Substitutions at the interface of an antibody Fv with a DUF2147 protein

The target was a DUF2147 domain-containing protein from Rhodobacterales, with the sequence: MLALPVQADVVHGVWQTQPDDKGQIGHVRISDCGAALCGTIVRAYDKTGNEITTKNVGKQIVSKMTPTAGGAYEGRVLVPKFNRSLNGKMEVKGKRLKISGCLLGICNSRTWIRVN

Its site lay mostly on strands, with a few loop residues, and mixed hydrophobic side chains with basic ones. The binder was an antibody Fv, which began as: VH: EVKLQESGPGLVAPSQSLSITCTVSGFSLTSYSVNWVRQPPGKGLEWLGMIEYDGDTYYNSALKSRLSISKDNSKSQVFLKMNSLQTDDTARYYCARDAEEEDSGVMLYWGQGTSVTVSS VL: DIELTQSPASLAVSLGQRATISCRASKSLSDEFNTYLFWYQQKPGQPPKLLIYLASYRLSGVPDRFWGSGSGTDFTLNIHPVEEEDAATYYCQHTGSVPYTFGAGTKLEIK

Computed backbone of the complex, before any changes:
């Protein structure tokens, strides 16, 4: 007896971050965590594209993301550099994921690109 | 209206313990972090520590062994305890609410502070 | 711990002139989203008052003559034109990581 598959959330998958101040990028896996969505850094690369091991690999940097209107999500974003949690937003448009971090009403965004 | 009010002993002998109560109103301690900051007479501000909305505590590493911060959400009170006082612990002690829910580290609302003198 | 070095320790400025206060951090205070540097004003007998958040944003009610700038490790607070009521001590503070340390302060006097 075959069970019907559960439809996956369109935000699920692996996303490539924008480069940080050292030119490093990460791959972040977004998946379910209870009733919310979470994102964990699963791989990191240096500015020349070589895979590297850093203390940030394994860190959950997106958490508590729950749906809002229009296919967006609100929750928390962790900045690994400072271990700083911010009010976060994310929104999928095709192969792009807009990630926003907000503090004191000031929001700044980055765009992550789907890897798979 | 957000308010914070510190209440402390005023004068304390060396080697004794300091206990200060911060009574708050106009917000919930389950929503906002509260920081403790002290200022010796004529000197600058020193961050002592904080208690987060969820009860986690963080301390200035130089003072960590002597500090304890706790709260009672239902009484709207935050408590600072410092052991083994010395004369250089003489200062005005402030409590201050974080600017945002949870924790940003930015102190928007301050109490007037309470003066503590450590003297024999 | 992140250290903040303020300079000068004090300055005296004539009414209507510019006061410039420097804050230097031992580590960058910027990430991909924000710059975690804040300025406070403290007048004698009063608690500190937040003026500038995230390096360059004025809190509501703060006059336009106050403005902050900088990113990374080097920051300034400018006051122009200086008024009598600006006599105070100014502190920078970071929130990059605990402890949320303050600079040593800069005392502004009106001469």
């Amino acid at each position: 007896m075959l069970a019907l598959p559960v439809q996956a959330d369109v935000v699920h998958g692996v996303w490539q971050t924008q480069p940080d101040d050292k030119g490093q990028i990460g791959h972040v896996r977004i998946s379910d965590c209870g009733a919310a969505l979470c994102g964990t850094i699963v791989r990191a690369y240096d500015k020349t594209g070589n895979e590297i091991t850093t203390k940030n690999v394994g860190k959950q940097i997106v958490s508590k993301m729950t749906p809002t209107a229009g296919g967006a999500y609100e929750g928390r974003v962790l900045v690994p550099k400072f271990n700083r949690s911010l009010n976060g937003k994310m929104e999928v448009k095709g192969k792009r994921l807009k990630i926003s971090g907000c503090l004191l009403g000031i929001c700044n965004s980055r765009t992550w690109i789907r890897v798979n | 209206e957000v308010k914070l009010q510190e209440s402390g002993p005023g004068l304390v002998a060396p080697s004794q313990s300091l206990s200060i109560t911060c009574t708050v109103s106009g917000f919930s301690l389950t929503s906002y972090s509260v920081n403790w900051v002290r200022q010796p007479p004529g000197k600058g501000l020193e961050w002592l520590g904080m208690i987060e909305y969820d009860g986690d505590t963080y301390y200035n590493s130089a003072l960590k062994s002597r500090l304890s911060i706790s709260k009672d959400n239902s009484k709207s009170q935050v408590f600072l305890k410092m052991n083994s006082l010395q004369t250089d612990d003489t200062a005005r002690y402030y409590c201050a609410r974080d600017a945002e829910e949870e924790d940003s580290g930015v102190m928007l609302y301050w109490g007037q502070g309470t003066s503590v003198t450590v003297s024999s | 711990d992140i250290e903040l070095t303020q300079s000068p320790a004090s300055l005296a400025v004539s009414l209507g002139q510019r006061a410039t206060i420097s804050c230097r951090a031992s580590k960058s205070l910027s990430d991909e989203f924000n710059t975690y540097l804040f300025w406070y004003q403290q007048k004698p007998g009063q608690p500190p008052k937040l003026l500038i958040y995230l390096a360059s944003y004025r809190l509501s009610g703060v006059p336009d003559r106050f403005w902050g700038s900088g990113s990374g490790t080097d920051f300034t607070l400018n006051i122009h034109p200086v008024e009598e009521e600006d006599a105070a001590t100014y502190y920078c503070q970071h929130t990059g990581s605990v402890p949320y340390t303050f600079g040593a302060g800069t005392k502004l006097e009106i001469k």

Heavy- and light-chain residues carry the prefixes H: and L:, target residues carry none, and numbering is sequential along each chain. All structures and binding effects were computed rather than measured, and may be mistaken.

(1) The first candidate carried H:S104→E, at a CDR-H3 serine that made a backbone hydrogen bond with R84. Predicted binding worsened greatly, and the starting Fv remained the working design. No reliable complex emerged, so contacts could not explain the loss, although a nearby arginine was evidently not enough to make glutamate suitable.

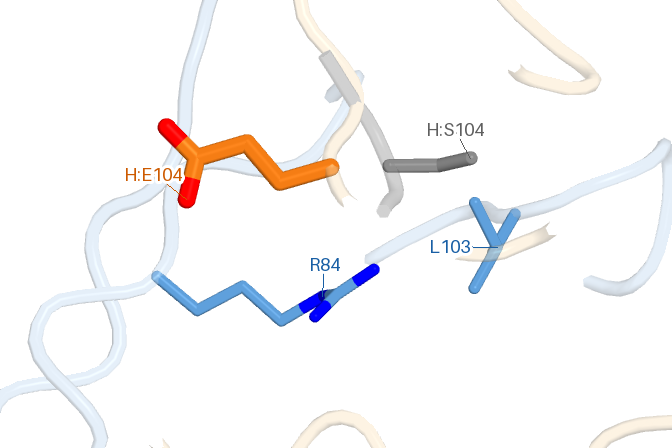
H:S104→E beside R84 and L103, with the old side chain in gray, the new one in orange and target residues in blue. Each close-up shows one of several predicted models, with close polar atoms joined by dashes; the text follows the consensus of the predictions, so the two can differ.

(2) L:Y100→R replaced a CDR-L3 tyrosine that only grazed R84. The substitution left modelled binding essentially as it was and was not kept. The arginine placed a like charge near R84, and H:D103 lost its backbone hydrogen bond there, but new contacts from H:A99 and L:Y53 to L104 may have compensated.

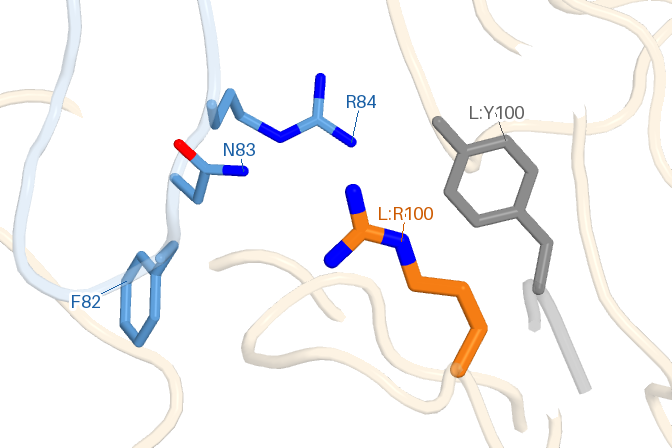
L:Y100→R with F82, N83 and R84.

(3) This candidate combined H:S104→Y, L:S28→Q and L:Y36→Q. The heavy-chain serine bonded to R84, while in CDR-L1, L:S28 brushed K81 and F82 and L:Y36 lay against F82, R84 and L103. The predicted interface was far poorer than the working design's, and the candidate was dropped. It had no dependable binding arrangement. Losing the tyrosine's broad ring was a plausible cause, but that substitution was not isolated.

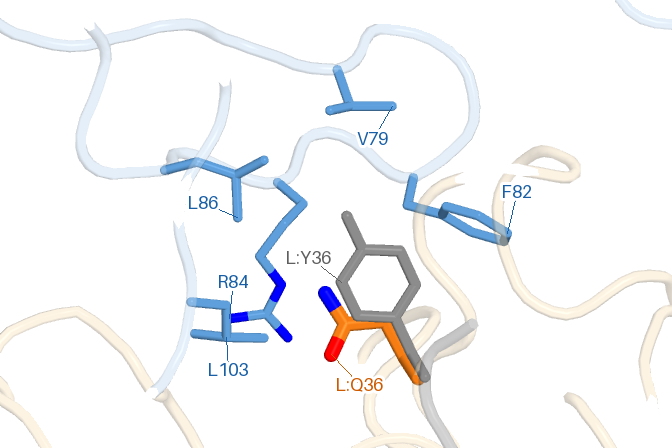
L:Y36→Q, laid onto the earlier design's pose, among V79, F82, R84, L86 and L103.

(4) H:E102→R, H:D103→I and H:S104→P altered a CDR-H3 stretch whose first residue formed a salt bridge with R76 and whose other two made backbone hydrogen bonds with R84. Engineered into the working design, they roughly preserved predicted binding and were not adopted. H:R102 made a backbone bond with R76 but approached the like-charged K64, H:I103 rested on L103, and H:P104 kept the bond to R84. New hydrophobic contact perhaps offset the poorer charge pairing.

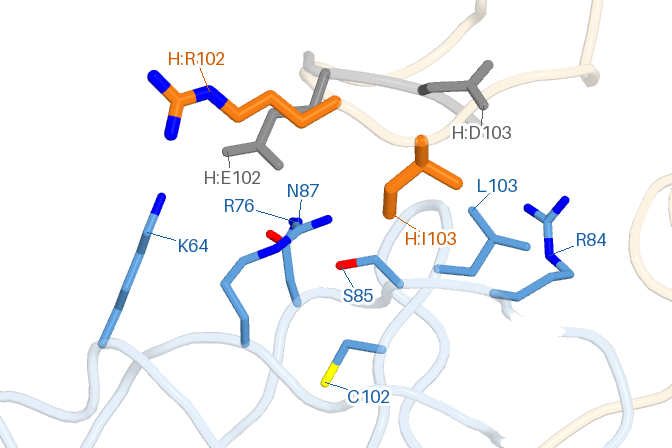
H:D103→I and H:E102→R near K64, R76, R84 and L103.

(5) L:T95→A shortened a CDR-L3 residue that made a backbone hydrogen bond with R84. Its computed effect on binding was favorable, and the candidate became the working design. The bond survived, as it needed no threonine side chain. H:S104 now packed against L103 and L104, and L:L54 shifted from L103 to L104, although L:N34 lost its hydrogen bond to N108. The benefit was probably indirect, through a small resettling of the loops.

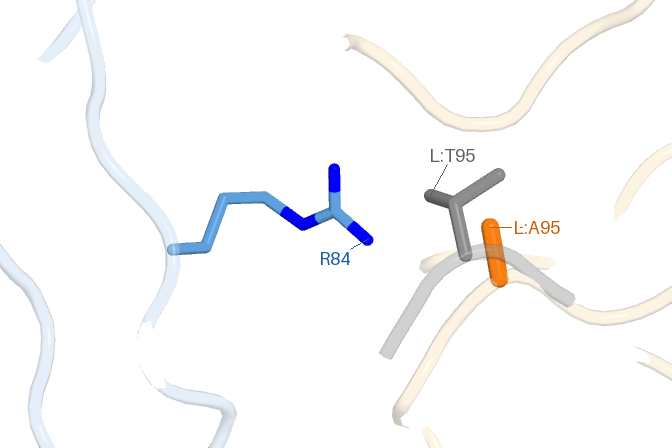
L:T95→A next to R84.

(6) H:D103→K, L:D31→F and L:Y57→L came together. H:D103 then held R84 by a salt bridge and a backbone bond, L:D31 contacted V79 and F82, and L:Y57 of CDR-L2 covered I106. Carrying all three, the modelled complex appeared far less stable, and they were discarded. No trustworthy pose was found. Repulsion between the lysine and R84 was one possible contributor.

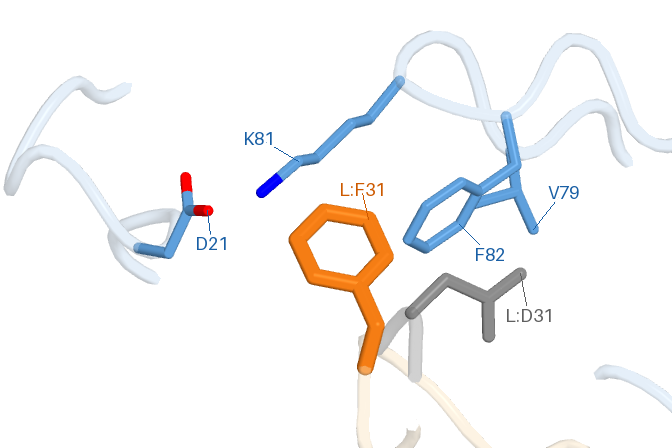
L:D31→F with D21, V79, K81 and F82.

(7) L:N34→R replaced a CDR-L1 asparagine in marginal contact with L86, L103, I106 and N108. Binding was predicted to worsen sharply, so the asparagine stayed. Arginine merely skimmed G101 and N108, while H:S104 and H:V106 lost their packing on the target's leucines. A long, charged side chain seemed ill suited to this largely nonpolar patch.

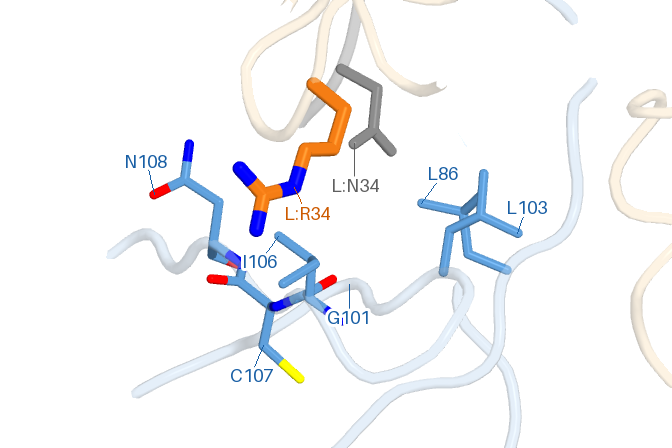
L:N34→R among L86, G101, L103, I106 and N108.

(8) L:G96→Q added a side chain to a CDR-L3 glycine that scarcely reached F82 and R84. In the prediction it did little to binding, and it was not retained. The glutamine leaned on F82 while H:S104 lost its packing against L103, changes that may have cancelled out.

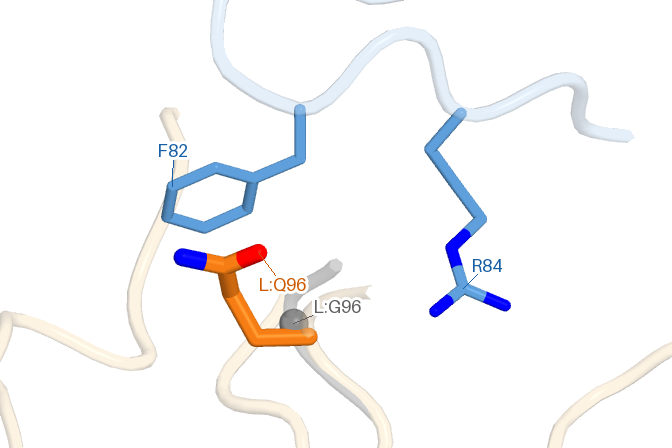
L:G96→Q beside F82 and R84.

(9) H:S104→Y was tested alone, at a serine that now both bonded to R84 and packed against L103 and L104. The computed interface was poorer than that of the working design, which kept its serine. Tyrosine preserved the backbone bond but lost both leucine contacts. Together with the glutamate and proline candidates, this suggested that the position suited compact residues.

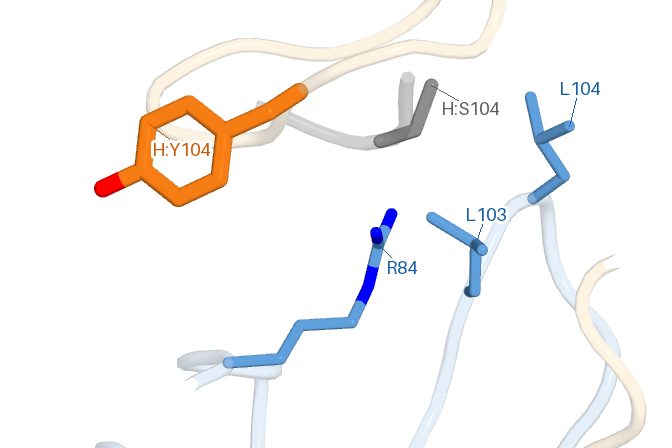
H:S104→Y with R84, L103 and L104.

(10) This candidate joined L:F33→L, L:N34→D and L:G96→F. The latter two positions had only glancing contacts, whereas L:F33 nestled among V77, V79, L86, I99, S100, G101 and N108, with a backbone bond to N108. Introduced together, the substitutions greatly loosened predicted binding and were rejected. The Fv could not be placed with confidence. Losing the ring or putting a charge beside the nonpolar patch might have contributed, but the effects were inseparable.

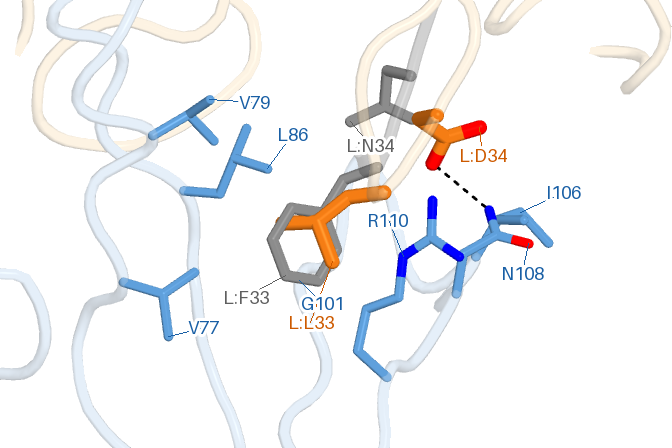
L:F33→L and L:N34→D near V77, V79, L86, G101, I106 and N108.

(11) L:S30→Y, L:F33→H and L:Y57→F changed, respectively, a serine with a backbone bond to K81, the same enclosed phenylalanine, and the tyrosine on I106. Their modelled effect was about neutral, and none was carried forward. The K81 bond and I106 contact persisted, and histidine retained V79, L86 and N108 from the phenylalanine's wider set. A flat ring may have been a partial replacement, perhaps aided by a new hydrogen bond from L:Y100 to R84.

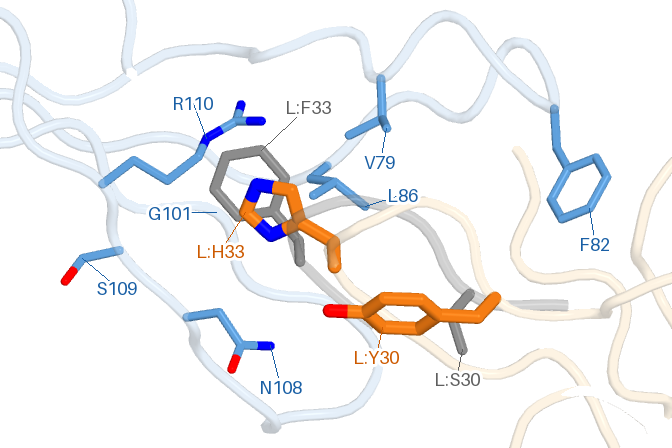
L:F33→H and L:S30→Y with V79, F82, L86, N108 and R110.

(12) L:P99→S replaced a CDR-L3 proline that had no lasting contact with the target. With it, the predicted complex appeared more stable, and this became the working design. Serine made no lasting contact either, but L:H94 and L:S97 settled against F82, while L:D31 left it and H:D103 lost its backbone bond to R84. Removing proline's backbone constraint possibly let the loop adjust.

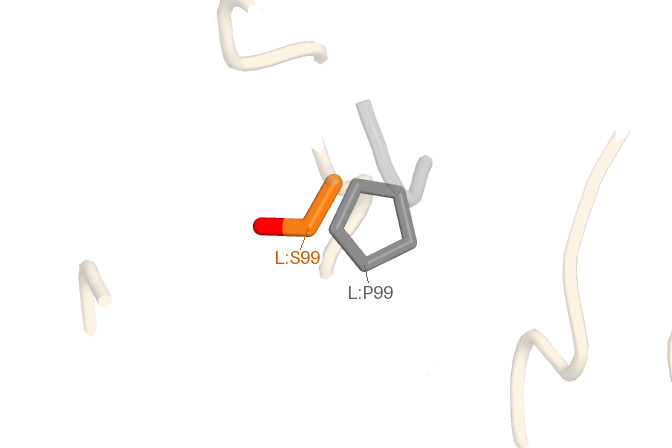
L:P99→S, with no target residue close enough to be drawn.

(13) H:E100→G, L:N34→F and L:S97→D were made together. H:E100 lay against L103 and L104 and hydrogen-bonded to the L104 backbone, L:N34 hardly reached its nonpolar patch, and L:S97 touched F82. Predicted binding improved, and all three entered the working design. L:F34 packed across L86, G101, C102, L103, I106 and N108, whereas H:G100 and L:D97 made little or no contact. Elsewhere, L:S28 bonded to K81, H:D103 regained its R84 bond and L:D31 returned to F82. Filling the patch was the likeliest explanation, though that substitution was never made alone.

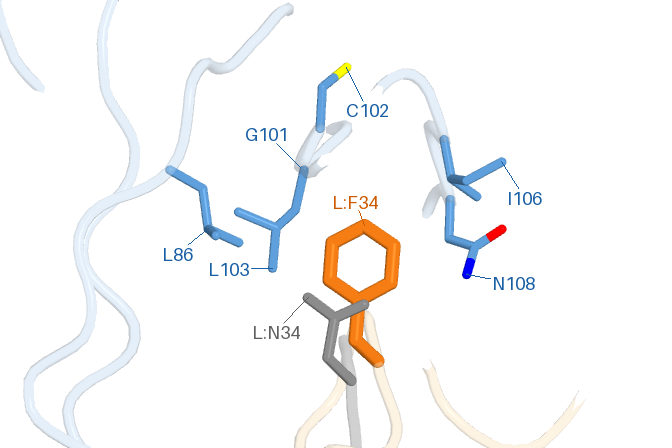
L:N34→F among L86, G101, C102, L103, I106 and N108.

(14) L:F34→W enlarged the ring that spanned this patch. The substitution reduced computed binding, and phenylalanine was kept. Tryptophan hydrogen-bonded to the G101 backbone and reached C107 but gave up L86 and C102, while L:E32 came off R110. The bulkier indole apparently fitted less well, despite its added bond.

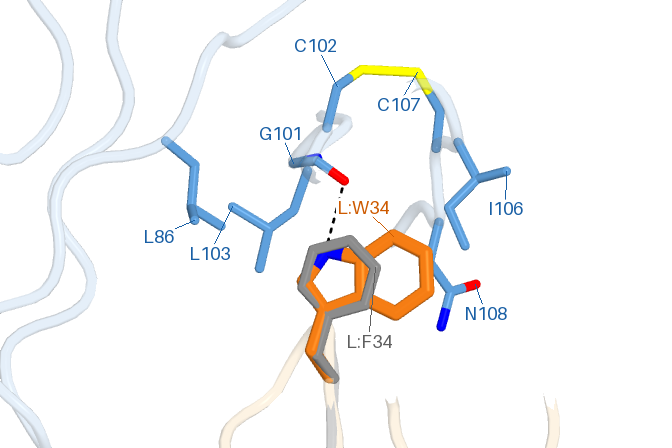
L:F34→W with L86, G101, C102, L103, I106, C107 and N108.

(15) H:D103→E, H:S104→E and L:Y36→K replaced the aspartate bonded to R84, the serine on L103 and L104, and the tyrosine against F82, R84 and L103. The predicted interface was far worse, and the working design stood. H:E103 contacted L103 and the L104 backbone, and H:E104 and H:E52 formed salt bridges with R84. However, L:K36 only grazed R84, and L:A95 lost its bond there. The new charge pairs seemingly could not repay the lost packing.

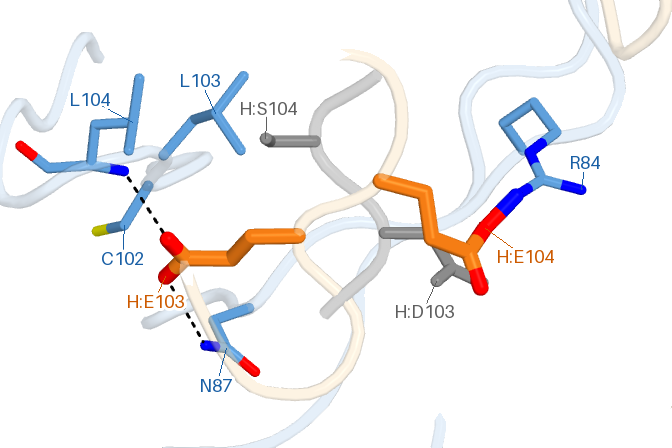
H:D103→E and H:S104→E near R84, N87, C102, L103 and L104, with the old binder laid onto the new pose.

The best design overall was candidate 13, which carried H:E100→G, L:N34→F, L:T95→A, L:S97→D and L:P99→S. It had a confidently modelled interface and was predicted to bind far better than the starting Fv. Its sequence was: VH: EVKLQESGPGLVAPSQSLSITCTVSGFSLTSYSVNWVRQPPGKGLEWLGMIEYDGDTYYNSALKSRLSISKDNSKSQVFLKMNSLQTDDTARYYCARDAGEEDSGVMLYWGQGTSVTVSS VL: DIELTQSPASLAVSLGQRATISCRASKSLSDEFFTYLFWYQQKPGQPPKLLIYLASYRLSGVPDRFWGSGSGTDFTLNIHPVEEEDAATYYCQHAGDVSYTFGAGTKLEIK

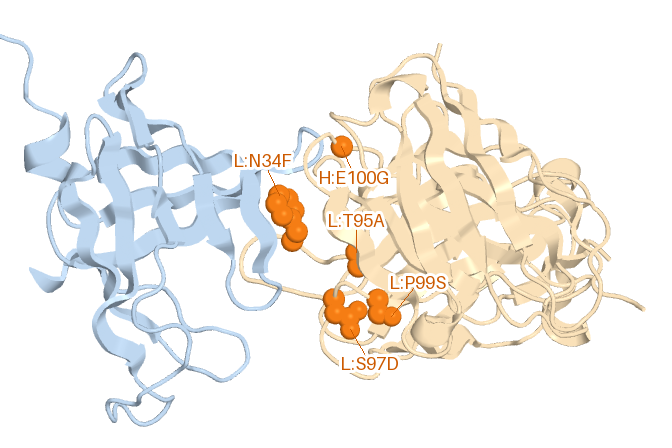
The whole final complex, with the target in pale blue, the binder in pale orange and side chains that differ from the start as orange spheres.

The predictions favored an interface carried by aromatic residues in CDR-L1: L:F33 against V77, V79 and I99, L:F34 across L86, L103 and I106, and L:Y36 against F82 and R84. Around these, they favored a compact residue at H:104 beside L103 and L104, and alanine at L:95 and serine at L:99, both apparently acting indirectly. The best design also kept rings at L:53 and L:57 on L104 and I106, and backbone hydrogen bonds with K81, R84 and N108. The predictions disfavored arginine or tryptophan at L:34, glutamate or tyrosine at H:104 and, on the evidence of combined substitutions only, polar replacements for L:Y36. Despite its basic residues, this site appeared to reward well-fitted nonpolar surface more than added salt bridges.